The binder, an antibody Fv, covers a patch of helix, strand and loop on the energy transducer TonB from Desulfovibrio. Structures here are modelled, and every verdict on binding is a prediction drawn from them rather than a measurement.

Target sequence: MENYIHNFMETVRQYWAFASPQGESMACTIDVDVSPDGEIVAYKLIKSSGNKYFDNSALNALVRTQRSGVRLPPPEPLPKGLTIIFNLPKSSRR

Starting design: VH: EVQLVESGGGLVQPGGSLRLSCAASGFTLSLYYMHWVRQAPGKGLEWVGAILLLIGFTNYADSVKGRFTISADTSKNTAYLQMNSLRAEDTAVYYCARDLDPEEDLPAAYWGQGTLVTVSS VL: DIQMTQSPSSLSASVGDRVTITCRASQVISNALAWYQQKPGKAPKLLIYAASSLQSGVPSRFSGSGSGTDFTLTISSLQPEDFATYYCQQDYYWPETFGQGTKVEIK

The two are predicted to dock like this:
Amino acid sequence: MENYIHNFMETVRQYWAFASPQGESMACTIDVDVSPDGEIVAYKLIKSSGNKYFDNSALNALVRTQRSGVRLPPPEPLPKGLTIIFNLPKSSRR
Amino acid sequence: EVQLVESGGGLVQPGGSLRLSCAASGFTLSLYYMHWVRQAPGKGLEWVGAILLLIGFTNYADSVKGRFTISADTSKNTAYLQMNSLRAEDTAVYYCARDLDPEEDLPAAYWGQGTLVTVSS
Amino acid sequence: DIQMTQSPSSLSASVGDRVTITCRASQVISNALAWYQQKPGKAPKLLIYAASSLQSGVPSRFSGSGSGTDFTLTISSLQPEDFATYYCQQDYYWPETFGQGTKVEIK
Repeated sequence: MENYIHNFMETVRQYWAFASPQGESMACTIDVDVSPDGEIVAYKLIKSSGNKYFDNSALNALVRTQRSGVRLPPPEPLPKGLTIIFNLPKSSRR
Repeated sequence: EVQLVESGGGLVQPGGSLRLSCAASGFTLSLYYMHWVRQAPGKGLEWVGAILLLIGFTNYADSVKGRFTISADTSKNTAYLQMNSLRAEDTAVYYCARDLDPEEDLPAAYWGQGTLVTVSS
Repeated sequence: DIQMTQSPSSLSASVGDRVTITCRASQVISNALAWYQQKPGKAPKLLIYAASSLQSGVPSRFSGSGSGTDFTLTISSLQPEDFATYYCQQDYYWPETFGQGTKVEIK
């Protein structure tokens, strides 16, 4: 299970692109329901970053993962789904 | 092809309730931020709140928080503004507007015609 | 909440004039600023988004500039159809907020 969650997060992050225009830190939390076949069937924004563009970038990463055809079947049922934290720490560089 | 039509405005007494509708066509409402914006007679624009149904997100202006609720019905492709505990200062034309979807970052370019709510004794 | 302050509140101008309206945000909002035009009895019409991007179908005499906290809408040569009220709006942080408006009238 722990390896599955890590692989799921890494796969989604490959589709995630956001650069804070001002270098500020941002974070949001999205819960997803994953079917036995690895399809994302529901999304819920648990905590907003306060910035709709950041929140939208996070949601877009999940949507693009689904549209790519990538499926990551869980090793056992996920009745509580997955909690995903999208975190952009404060940047002192690019 | 994109259209938004507000309805449900009218005259209501202070303390009363009213539900506004925003019927959408030409797009799937649940995939977009849908906003309510109001304008009191002779005054400027005031953002009321927004919903993105896909992710269960709502947010409200402090002036209406606790009194107004935004919801949507995917089967009718319609957003709603439930207004409770209405006050005279809620008198306004209420607009709905479509904002960005998950793949685009465009601000509200599509607005309805507005519906008038009058709160008066 | 981010407060948006427009200046001036109203102005009188003649056809052909260059008109400049300013908008100041109480906090840094990057370029997340839109300009709207509104005529009496009509819904607002989006003119400029992302501070300087011209919306499709908007005449090129409209332009926007600025980032951070200070923003400007410019009408290079005012036309009869440009007499309206103009609003700025920030959408960088919730809650979204509008400026109080600038009424542009015939001199």

Numbering runs sequentially along each chain, not by an antibody scheme. Binder residues are marked heavy or light. At the start, CDR-H2 lies against target Y43, L45 and L59, CDR-H3 follows the helix from target K52 to R67, and the light chain meets target K52, Y53 and nearby loops. Each trial is compared with the working design, the best so far, which changes only when a trial beats it.

## Trial 1

Q: Weaker or stronger in the model: the binder with light D91->W?

A: Weaker. In CDR-L3, the aspartate forms a salt bridge with target K52 and a hydrogen bond to target Y53. Tryptophan still leans on the lysine but makes neither bond, so bulk seems a poor substitute.

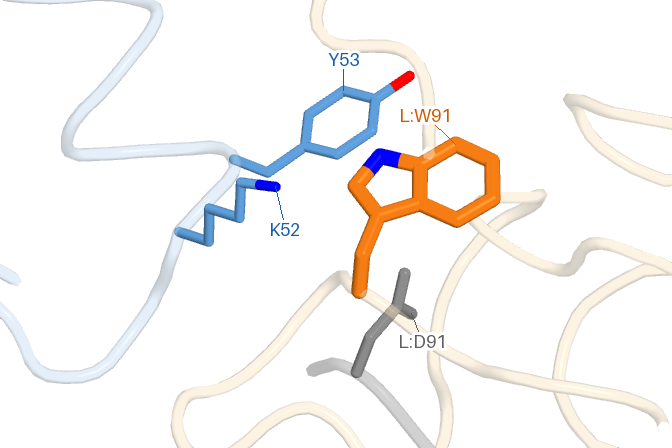
Light D91->W beside target K52 and Y53, with the old side chain gray, the new one orange and target residues blue. These views use one predicted model apiece and draw its polar contacts as dashes; a bond that most other predictions lack is treated as absent in the text.

## Trial 2

Q: May I ask whether heavy L54->I with heavy F57->Y is bad news for predicted binding?

A: No, neither good nor bad. In CDR-H2, isoleucine only grazes target Y43 and L59, where leucine nestles. Tyrosine keeps phenylalanine's contact with target L45 and adds S48. Loss and gain may cancel, and neither change is kept.

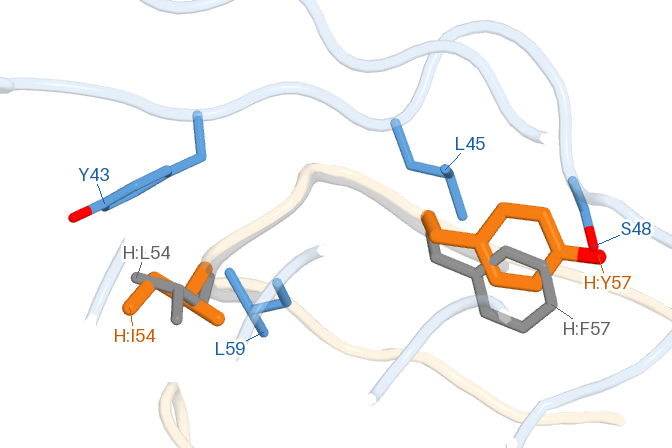
Heavy L54->I and F57->Y with target Y43, L45, S48 and L59.

## Trial 3

Q: Do heavy D99->I and light Y92->F together weaken or strengthen the modelled association?

A: They weaken it. Isoleucine in CDR-H3 forfeits a salt bridge to target K52. Phenylalanine in CDR-L3 touches target P21 and Y53 but lacks the hydroxyl to bond with target E24. Either loss could be responsible.

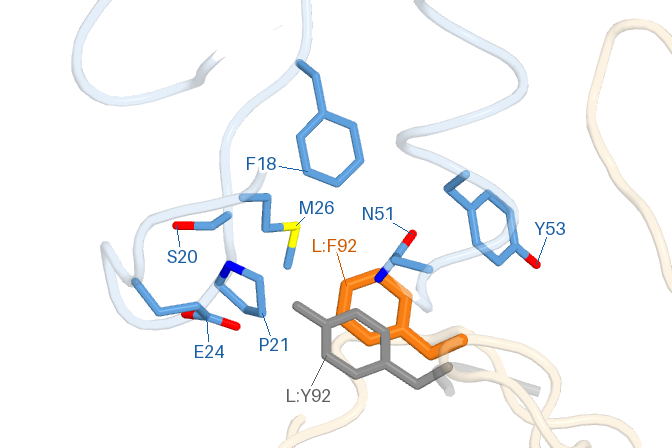
Light Y92->F near target P21, E24, N51 and Y53.

## Trial 4

Q: Is predicted binding weaker or stronger with light D91->N?

A: Weaker. Asparagine has nearly aspartate's shape, yet loses the salt bridge to target K52 and the hydrogen bond to target Y53. This suggests that the negative charge itself matters.

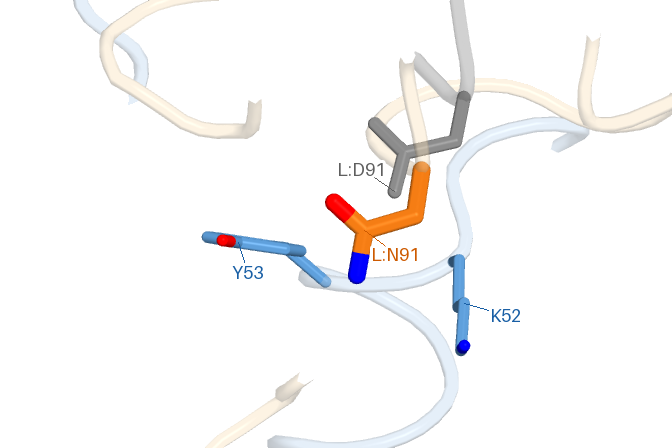
Light D91->N beside target K52 and Y53.

## Trial 5

Q: Are heavy Y33->D, L52->N and P102->D bad news for predicted binding?

A: Yes, very bad news. The model cannot place the binder reliably. Heavy Y33, in CDR-H1, ordinarily rests against target K52, while heavy L52 and P102 lie by target L59. Polar replacements may suit these greasy contacts poorly, but none can be singled out.

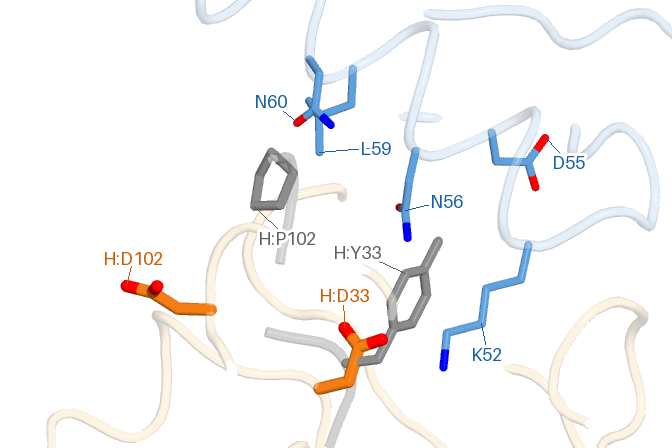
Heavy Y33->D and P102->D near target K52, N56, L59 and N60.

## Trial 6

Q: Do heavy Y33->P, heavy L54->F and light Y92->V weaken or strengthen the computed association?

A: They weaken it greatly, leaving no dependable binding position. The rings that meet target K52, Q22 and N51 are gone, and a larger residue replaces the leucine beside target Y43 and L59. Lost contact or crowding could be the cause.

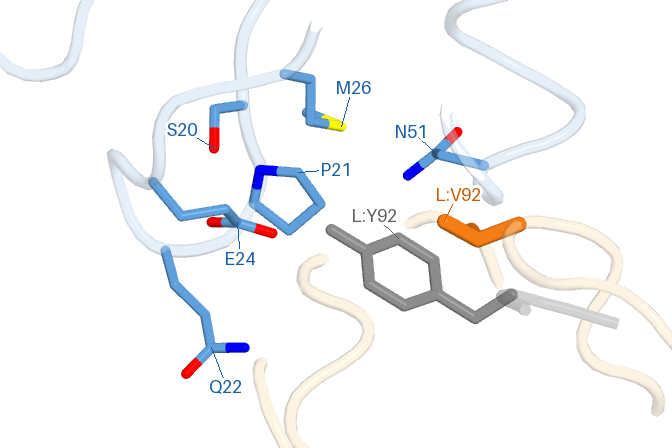
Light Y92->V near target Q22, E24 and N51.

## Trial 7

Q: Weaker or stronger, as modelled: the binder with heavy E104->L, light D91->Y and light Y92->W?

A: Weaker. Tryptophan spreads across target F18, P21, N51 and Y53, but tyrosine gives up the salt bridge to target K52, and leucine loses a faint contact with target N56. Added aromatic surface apparently fails to repay the lost polar bonds.

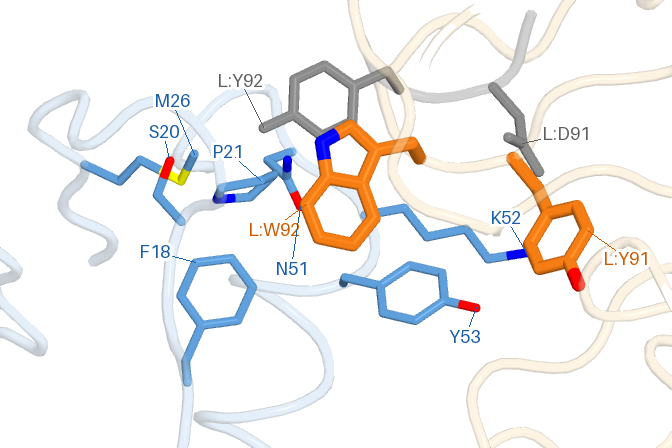
Light D91->Y and Y92->W near target F18, P21, N51, K52 and Y53.

## Trial 8

Q: Might I ask whether light Y92->H is bad news for predicted binding?

A: Yes, it is. Histidine hydrogen-bonds to target Q22, E24 and N51, but loses tyrosine's snug fit against Q22 and N51. Extra hydrogen bonds need not help, perhaps because water already satisfies these groups.

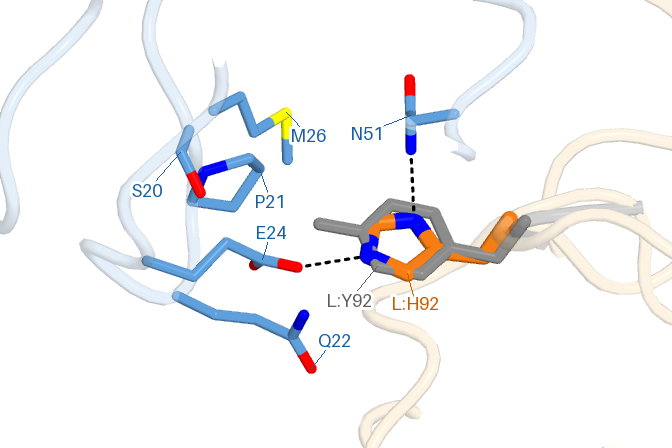
Light Y92->H near target Q22, E24 and N51.

## Trial 9

Q: Does heavy L52->K weaken or strengthen the modelled association?

A: It strengthens it. This CDR-H2 leucine only brushes target L59, whereas the longer lysine reaches target N56 with a hydrogen bond, plausibly making better use of the position. The change joins the working design.

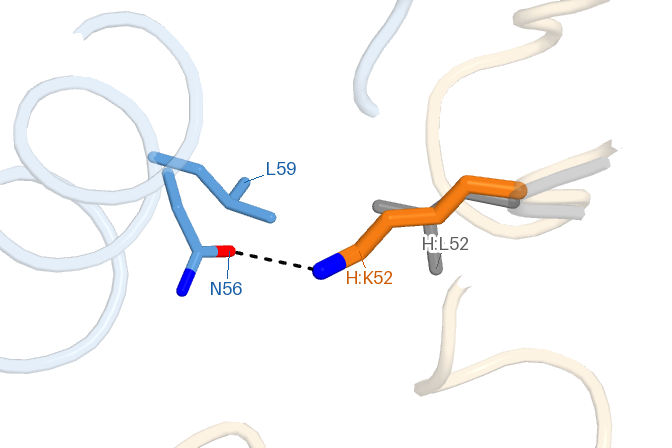
Heavy L52->K with target N56 and L59.

## Trial 10

Q: Weaker or stronger by prediction: the binder with light D91->F and W94->L?

A: Much weaker, with no trustworthy placement. The pair removes both a charge partner of target K52 and the broad CDR-L3 ring lying against target G50 and K52. Stripping the lysine's surroundings probably explains it.

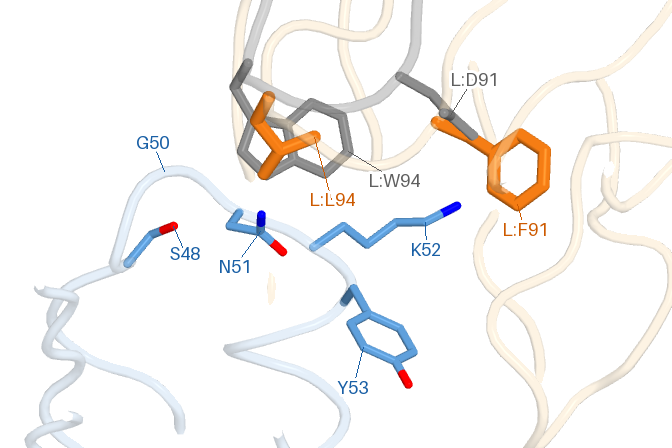
Light D91->F and W94->L near target G50, K52 and Y53.

## Trial 11

Q: Is light D91->N bad news for predicted binding with heavy K52 now present?

A: Yes, it's bad news. Asparagine hardly reaches target K52 and Y53, losing aspartate's bonds to both. Hydrogen bonds that appear on the heavy chain do not seem to compensate for the missing charge.

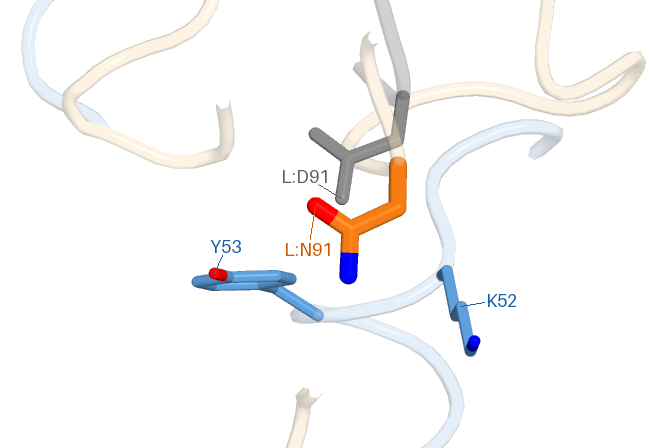
Light D91->N with target K52 and Y53.

## Trial 12

Q: Do heavy P102->S and E103->N weaken or strengthen the computed association?

A: They strengthen it, and both are carried forward. Yet these CDR-H3 positions lose a backbone hydrogen bond to target N60 and a salt bridge to target R67. Elsewhere, heavy Y33 replaces heavy K52 in bonding to target N56, and the heavy L54 backbone bonds to target K44. The contacts do not clearly explain the gain.

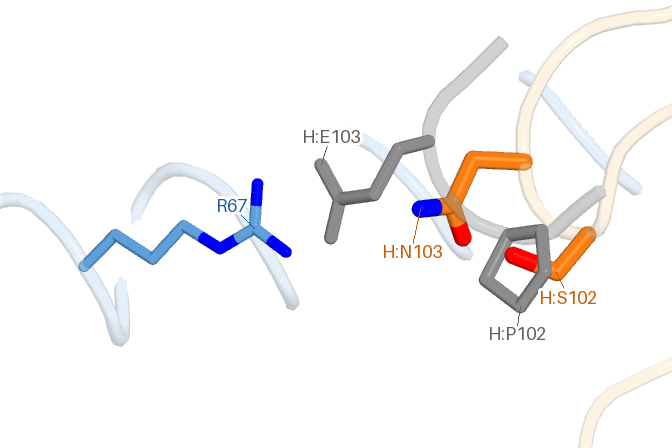
Heavy P102->S and E103->N near target R67, with the old binder laid onto the new pose.

## Trial 13

Q: Is modelled binding weaker or stronger with heavy L53->A and light Y93->L?

A: Much weaker. Alanine drops a marginal contact with target K44. In CDR-L3, leucine touches target G50 and N51 but cannot reproduce tyrosine's hydrogen bond to target E24. The heavy-chain bonds gained in trial 12 also vanish, so the damage may extend beyond the changed sites.

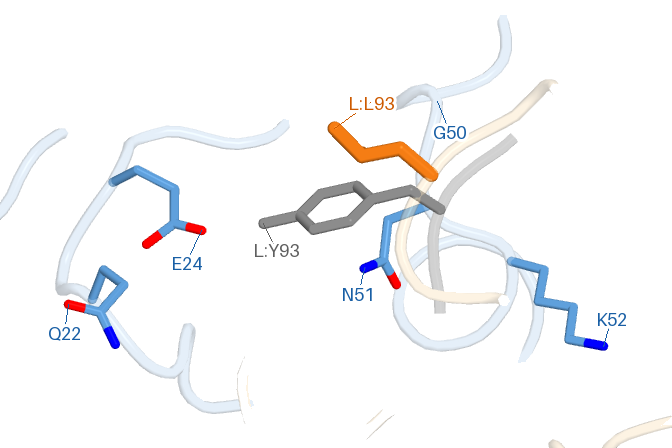
Light Y93->L near target E24, G50 and N51.

## Trial 14

Q: May I ask whether heavy G56->A with D105->L is bad news for predicted binding?

A: Yes, it is. Alanine settles against target K44, and the CDR-H3 leucine covers target K52, Y53 and N56. However, aspartate's hydrogen bond to target N56 disappears, as does light D91's to target Y53. These polar losses may outweigh the added contact.

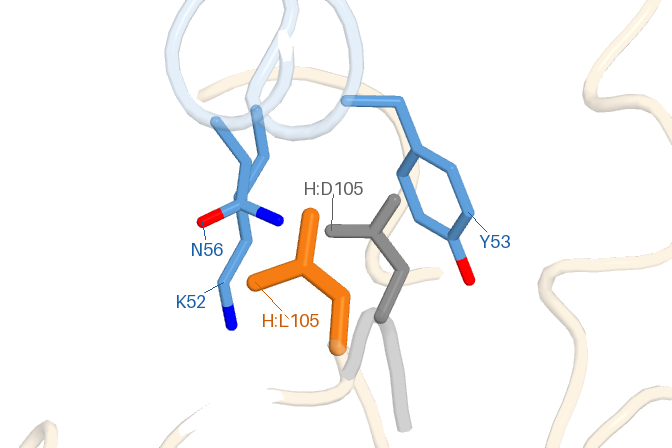
Heavy D105->L with target K52, Y53 and N56.

## Trial 15

Q: Do heavy K52->L, L53->S and N103->E weaken or strengthen the modelled association?

A: They weaken it. Glutamate restores the salt bridge to target R67, but leucine only skims target L59, serine has no lasting contact, and the binder shifts. Undoing trial 9 may contribute, though nothing isolates it.

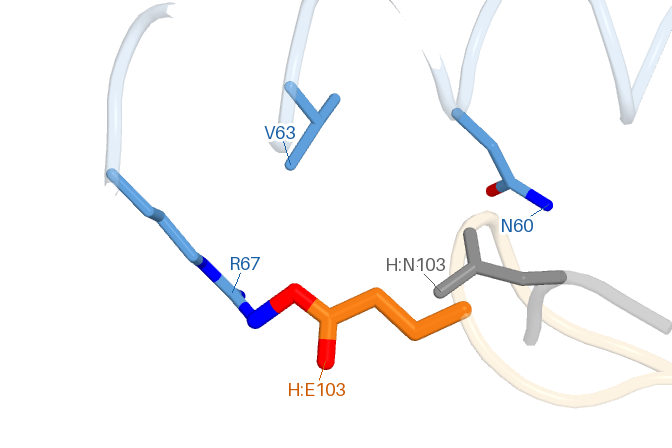
Heavy N103->E near target N60, V63 and R67, with the old binder laid onto the new pose.

## Trial 16

Q: Weaker or stronger in the model: the binder with heavy Y33->L?

A: Much weaker, and its position becomes uncertain. Tyrosine lies against target K52 and N56 and hydrogen-bonds to the latter. Leucine offers neither a flat ring nor a hydroxyl, and either may be needed here.

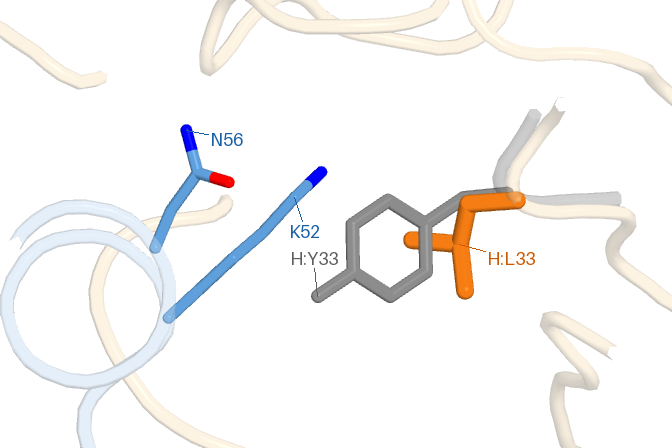
Heavy Y33->L with target K52 and N56.

## Trial 17

Q: Are heavy G56->A, N103->E and P107->V bad news for predicted binding?

A: No, they are good news, and all are kept. Glutamate forms salt bridges with target R64 and R67, and heavy K52 regains target N56. Alanine lightly touches target Y43 and K44, as valine does target K52 and Y53. Replacing proline may let CDR-H3 settle differently, but the credit is shared: the alanine and glutamate each appeared in a losing combination earlier.

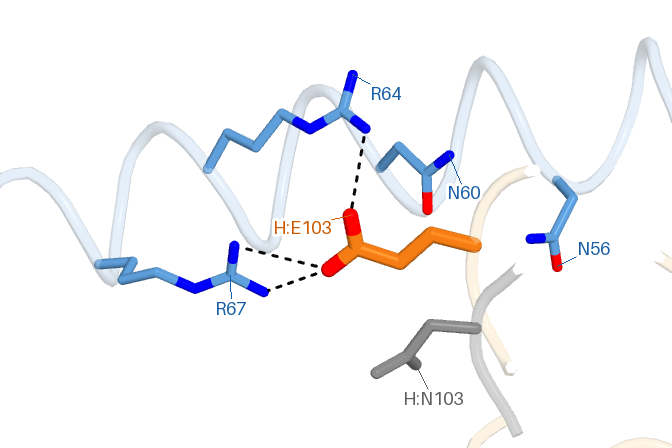
Heavy N103->E with target N56, N60, R64 and R67.

## What this target favors

The best design comes from trial 17 and is predicted to bind far better than the start, with a confidently modelled interface. It differs by heavy L52->K, G56->A, P102->S and P107->V.

Final design: VH: EVQLVESGGGLVQPGGSLRLSCAASGFTLSLYYMHWVRQAPGKGLEWVGAIKLLIAFTNYADSVKGRFTISADTSKNTAYLQMNSLRAEDTAVYYCARDLDSEEDLVAAYWGQGTLVTVSS VL: DIQMTQSPSSLSASVGDRVTITCRASQVISNALAWYQQKPGKAPKLLIYAASSLQSGVPSRFSGSGSGTDFTLTISSLQPEDFATYYCQQDYYWPETFGQGTKVEIK

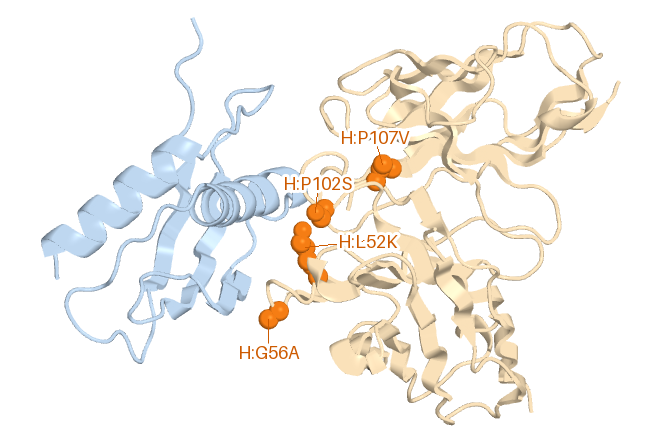
The final complex, with the target pale blue, the binder pale orange and side chains that differ from the start as orange spheres.

The predictions favor surrounding target K52 with acids at light D91, light E96 and heavy D99, and aromatic rings at heavy Y33 and light W94. The evidence is firmest for light D91 and heavy Y33, each tested alone. Tyrosines at light Y92 and Y93 suit the target loops around P21, E24 and N51.

Hydrophobic heavy L54, I55 and F57 cover target Y43, L45 and L59. Along the helix, the models favor lysine at heavy position 52 near target N56. In the final loop, heavy E103 and E104 meet the target's arginines, although an acid at position 103 is not favored in every setting.

The predictions discourage neutralizing light D91, shrinking the aromatic contacts, and trading polar bonds around target K52, Y53 and N56 for hydrophobic bulk.